The starting design is a 94-residue helical minibinder that lies against a mostly helical face of its target, a DUF6794 domain-containing protein from Methylococcaceae.

Starting binder: MSEAERALARLRRGEVDPSEAIAAARRHIAAMREFAGPSAAMVDEAGEHVLRRLRRLAANGQDEEFRRHFGRYLNVVIASERIQEIWVEPRRRQ

Target: MTEIWSALNREILQPPRKVDEAVDRLMLVMNNTERQSVASVEENELIEFHFCLGVAIRNAFGLHNPDSELLAACGTEIAPDDASVIIIKALWDRLQNEKLR

Predicted starting complex, target first:
Amino acid sequence: MTEIWSALNREILQPPRKVDEAVDRLMLVMNNTERQSVASVEENELIEFHFCLGVAIRNAFGLHNPDSELLAACGTEIAPDDASVIIIKALWDRLQNEKLR
Amino acid sequence: MSEAERALARLRRGEVDPSEAIAAARRHIAAMREFAGPSAAMVDEAGEHVLRRLRRLAANGQDEEFRRHFGRYLNVVIASERIQEIWVEPRRRQ
């Protein structure tokens, strides 16, 4: 692995800074079936994803860090739990707008 | 292969008993609660929504709906595992 690849790996490991960036990363790692599983629920059913997807998002994107740029992008003085709700909702919105083809 | 991936394979083969599936989901939610730290109450609330739905569908004999919702649950668990493997596991090793 070259020095360029090592630098890219460190950059990818940095938390996303914006909600849209977080959603982009989720879209890239989820396969079509997994995306459809999220897309297929009603908005009031998104709470069911907090026990697994929400936990994974908070841990992977560093939302427990009070200095997180992503946390601040989600809201003023927002708790990590509420920030992950915003990110899951944004993912769901993205999937609604892209239409399930 | 994770436990969720094995359960999904069994589900696709029609080998899932609703009572066993509900018990497995309950155990998984309890395990996730231990990972939740400050978020344990939210994990408990979310988990109860999942379990209530699965129990209702099983009690009503709605087998197709049960399989669909359980499959959806498993798909999202698997995605969550992959997210942690990609971003959480490498940082822990650094």

Binder helices 2, 3 and 4 gather around target F51. Helix 4 continues across target C52, L53 and A56 toward V29 and F61, while binder S39, R53 and R82 make polar links around this largely hydrophobic center. Every structure and outcome here comes from computation, with nothing measured in a laboratory. Each step makes one swap in the parent, meaning the best binder so far.

Q: What does M32F do in helix 2?

A: It brings a predicted gain and is carried forward. Methionine rests against target F51 and V55, and phenylalanine keeps both while also reaching C52. A broad, rigid ring probably fills this hydrophobic patch better than a flexible chain. Contacts shift elsewhere too: binder F35 gains a backbone hydrogen bond to target N59 and binder P38 meets target H64, while some packing from helices 3 and 4 drops away.

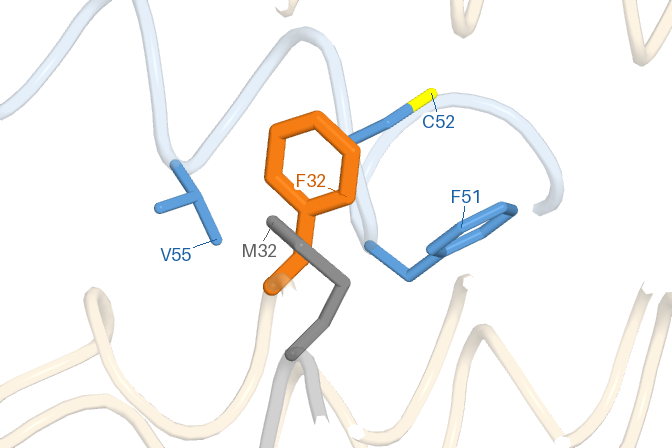
M32F beside target F51, C52 and V55, with the old side chain gray, the new one orange and target residues blue. In every panel, a dashed line is a polar contact in that particular model; the text follows the consensus of the predictions, so the two can differ.

Q: How does R53P fare in helix 3?

A: It is predicted to diminish binding sharply, so the parent stays. Arginine forms salt bridges with target E45 and E48, whereas proline holds no lasting contact. Proline also lacks the backbone NH that a helix needs, so lost charge pairing and a disturbed helix may both contribute. This step cannot separate them.

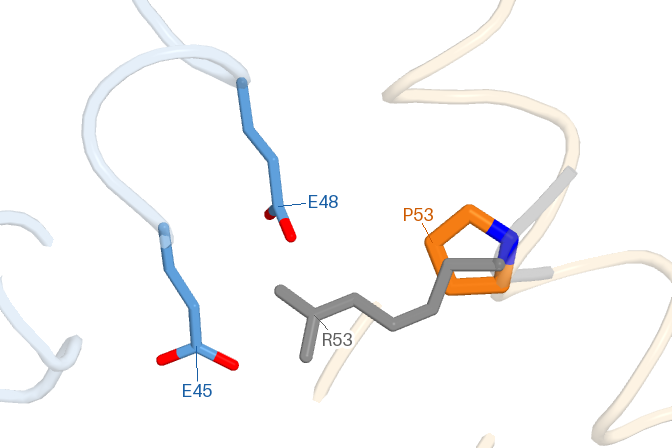
R53P with target E45 and E48.

Q: What comes of W87M in helix 4?

A: Predicted binding is about level, and W87 remains. Tryptophan spreads over target I12, R25, V29, A60 and F61, while methionine keeps only A60. The contacts do not explain why so much packing can go at no clear cost.

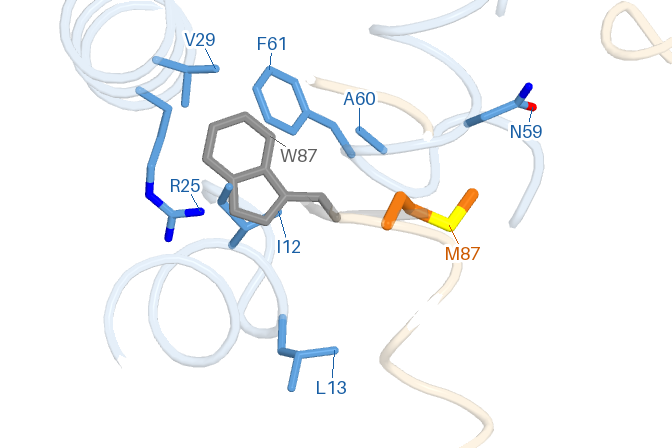
W87M among target I12, R25, V29, A60 and F61.

Q: And F35L in helix 2?

A: This swap is predicted to boost binding and joins M32F in the parent. Both residues bond to target N59 through the backbone, so that link does not explain the difference. Binder A36 now touches target V55, and binder V76 regains target C52, although binder R91 loses its bond to target N59 and binder W87 leaves target I12. The smaller leucine may let its neighbors settle closer to the central patch.

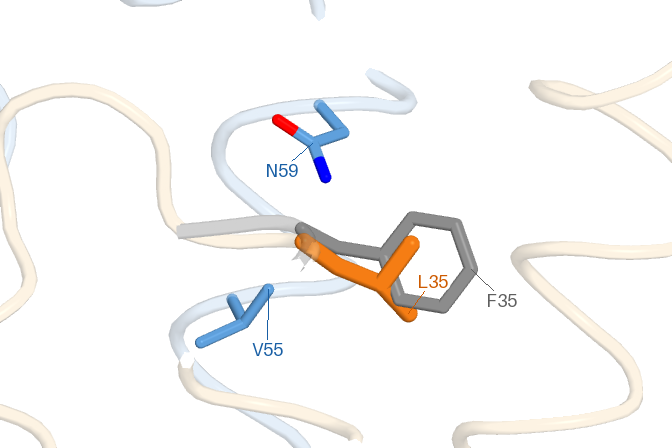
F35L near target V55 and N59.

Q: What happens with Y73I in helix 4?

A: The result is a predicted gain, and the parent now carries M32F+F35L+Y73I. Tyrosine leans on target F51, while isoleucine contacts both F49 and F51. A compact, branched side chain without a hydroxyl plausibly fits better against these rings. Binder H28 also meets target F51, and binder R53 packs less closely on target E45 and E48 but keeps its salt bridges.

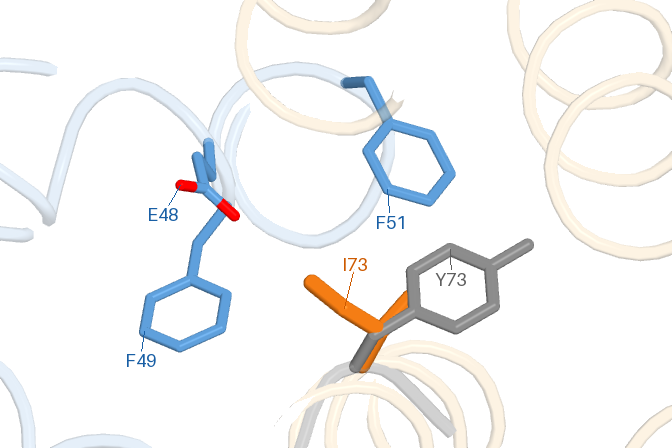
Y73I beside target E48, F49 and F51.

Q: How does N75E in helix 4 compare?

A: It makes no clear difference to predicted binding and is set aside. Asparagine lies against target E34 and hydrogen-bonds to S37. Glutamate bonds to target T33 instead, but puts its negative charge near E34, which may offset any benefit.

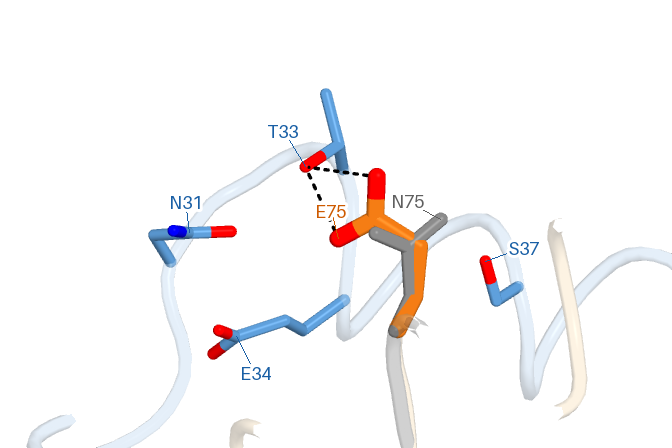
N75E with target N31, T33, E34 and S37.

Q: What does S39D do in the loop between helices 2 and 3?

A: The prediction holds steady, and serine stays. Its hydroxyl bonds with target R58 and D81. Aspartate makes a salt bridge to target R58 and a hydrogen bond to H64 but gives up D81, apparently an even trade.

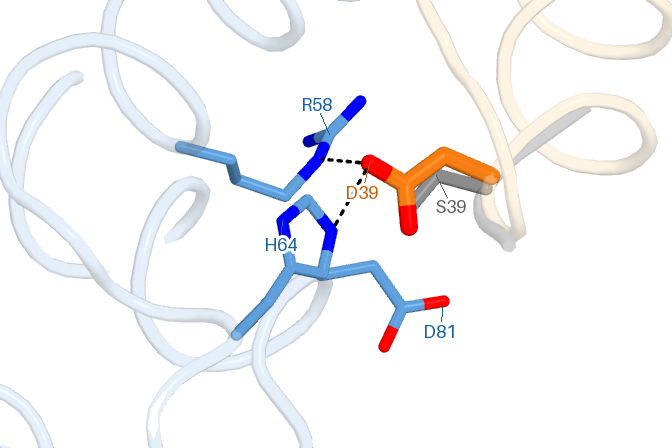
S39D among target R58, H64 and D81.

Q: What about M42E in helix 3?

A: Neither a gain nor a loss is predicted, so the parent stands. Methionine lies along target H50 and D81. Glutamate loses H50 and brings a like charge close to D81. That looks unfavorable, and the contacts leave its tolerance unexplained.

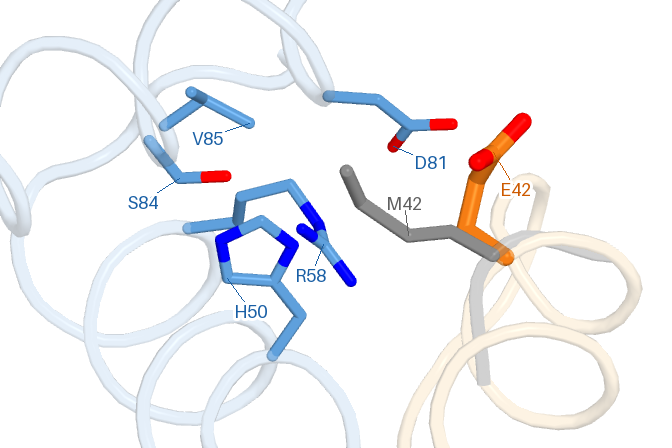
M42E near target H50, R58 and D81.

Q: How does the loop swap P38L turn out?

A: Predicted binding is much the same, and proline is retained. Proline touches target H64, while leucine finds no consistent partner, suggesting that this contact contributes little.

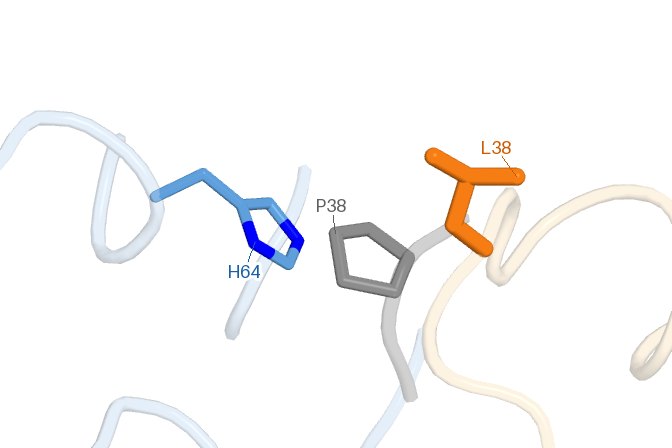
P38L with target H64.

Q: What follows from R92D, near the end of helix 4?

A: The prediction hardly moves, and the swap is dropped. Arginine only grazes target N59, and aspartate has no stable contact. The position is probably too peripheral for a charge reversal to matter.

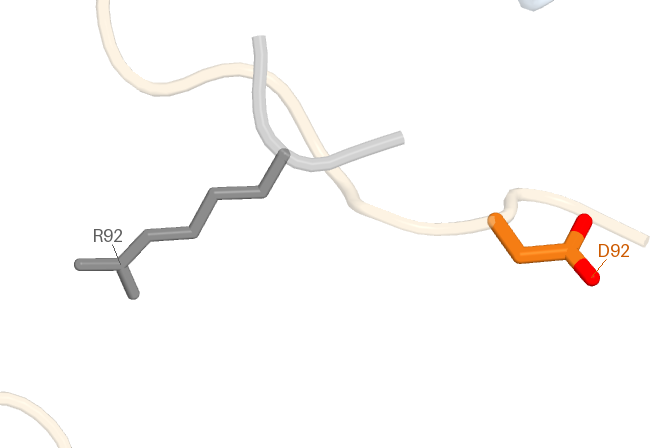
R92D, with the old binder laid onto the new pose and no target residue near enough to draw.

Q: What is the effect of Q84Y in helix 4?

A: It roughly ties with the parent in predicted binding and is not kept. Glutamine touches target A56 and hydrogen-bonds to N59. Tyrosine covers target V55, A56 and N59 without that bond, and binder A36 loses its contact with V55. The new packing may simply replace what is given up.

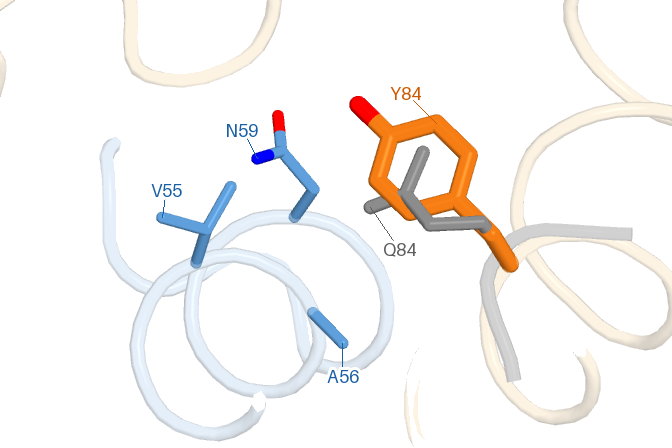
Q84Y beside target V55, A56 and N59.

Q: And E85Q, one position along?

A: No real change is predicted, so E85 stays. Neither side chain keeps contact with the target, which probably explains why removing the charge matters so little.

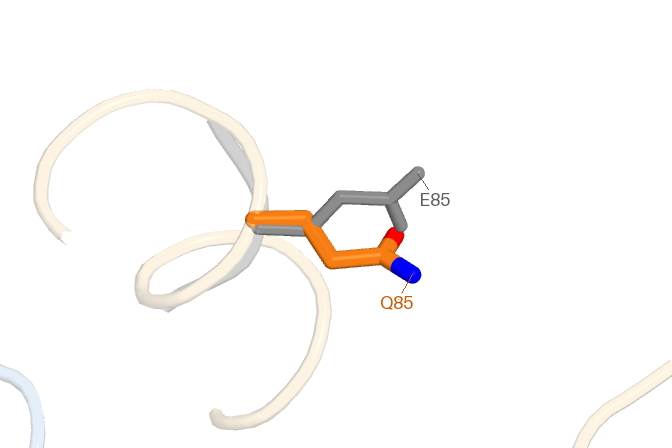
E85Q, with no target residue near enough to draw.

Q: How does I86Q fare in helix 4?

A: This step is neutral in the prediction and leaves the parent intact. Isoleucine brushes target R10 and V29, and glutamine makes similarly faint contact with target L13 and V29. There seems to be little hydrophobic packing here to lose.

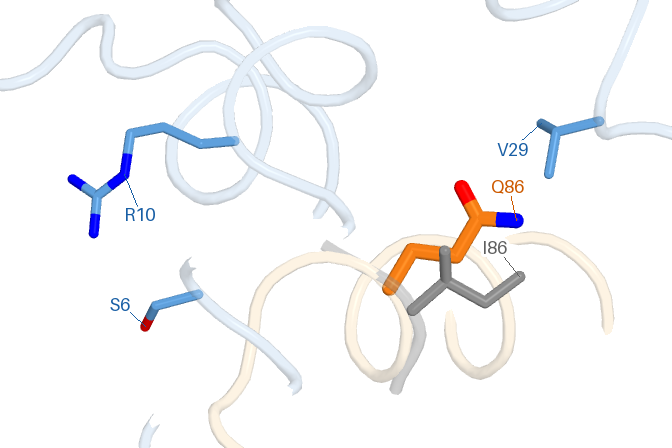
I86Q near target S6, R10 and V29.

Q: What comes of I83L in the same helix?

A: Predicted binding stays about even, and isoleucine remains. Both residues contact target V29 and A56, and leucine extends to I57, A60 and F61. Binder W87 loses target F61 at the same time, so the packing may be redistributed more than improved.

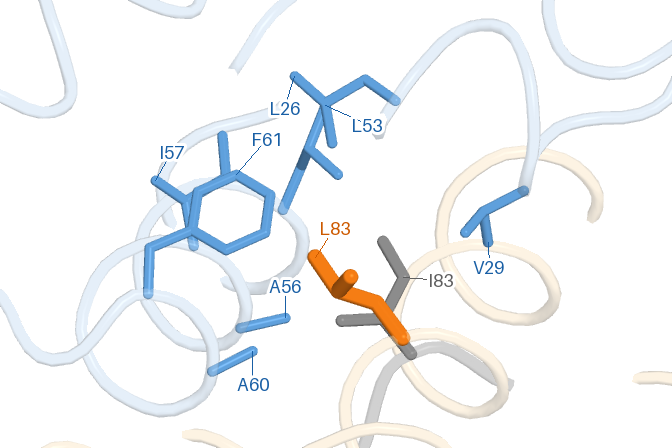
I83L among target V29, A56, I57, A60 and F61.

Q: What does M42S do in helix 3?

A: It leaves predicted binding essentially unchanged and is not adopted. Methionine's packing against target H50 and D81 gives way to glancing contacts with H50, R58 and D81. Since glutamate is also tolerated, this position seems to depend little on its side chain.

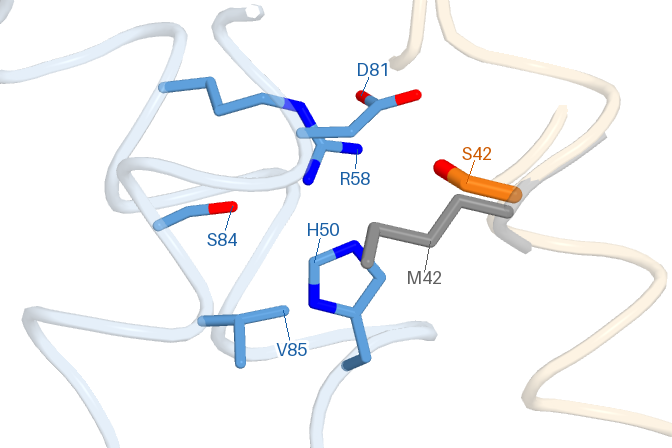
M42S near target H50, R58 and D81.

Q: What happens with P38I in the loop?

A: The predicted outcome is a draw, so proline stays. Isoleucine only skims target H64, where proline sits more closely. As with leucine, loosening this contact appears to cost little.

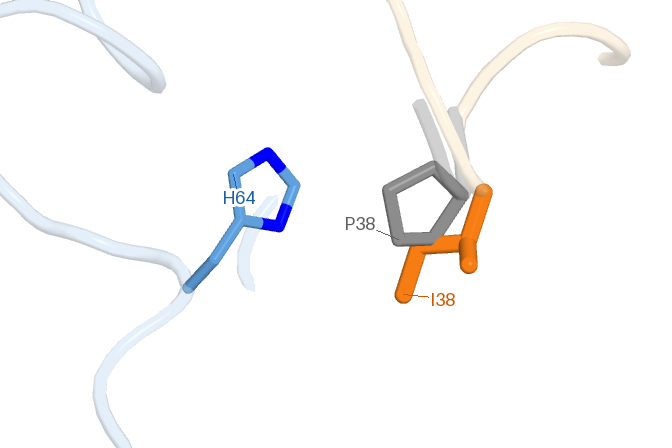
P38I with target H64.

Q: How does H49R in helix 3 compare?

A: It is predicted to bind about as well as the parent, which is retained. Histidine and arginine both rest on target I47. Target E48 is nearby, but arginine forms no salt bridge with it, which may be why the added charge brings no benefit.

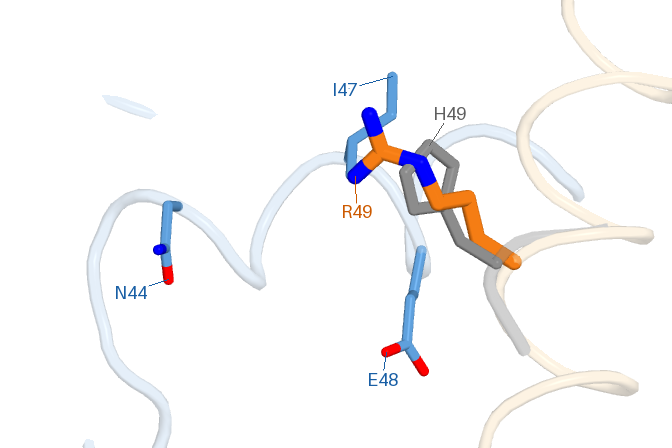
H49R beside target N44, I47 and E48.

The best design of the series is M32F+F35L+Y73I, a large predicted gain over the start, with a confidently modelled interface.

Final binder: MSEAERALARLRRGEVDPSEAIAAARRHIAAFRELAGPSAAMVDEAGEHVLRRLRRLAANGQDEEFRRHFGRILNVVIASERIQEIWVEPRRRQ

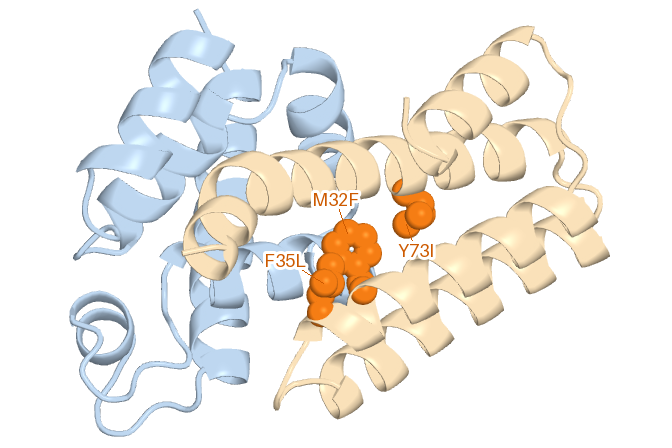
The final complex, with the target pale blue, the binder pale orange and the side chains of M32F+F35L+Y73I as orange spheres.

Against this target, the predictions favor a close hydrophobic fit over target F49, F51, C52 and V55. On the binder, that means phenylalanine at 32 and isoleucine at 73, supported by I29, V43, A46, V50, V76 and V77. Leucine is preferred to phenylalanine at 35, perhaps through its effect on neighbors. Shape seems to count more than bulk, since an aromatic ring is favored at 32 and aliphatic side chains at 35 and 73.

Around that center, the predictions favor keeping binder R53 opposite target E45 and E48, and avoiding proline there. The modelled interface also pairs binder R82 with target E34 and binder S80 with the backbone of target L53, though no step tests either. Binder 39, 75 and 84 can exchange one set of contacts for another, and 83 and 87 accept the other hydrophobic residues tried. The swaps at 38, 42, 49, 85, 86 and 92 change little. The predicted advantage lies in well-fitted nonpolar side chains around target F51, with an unbroken helix presenting a positive charge to the acidic patch beside it.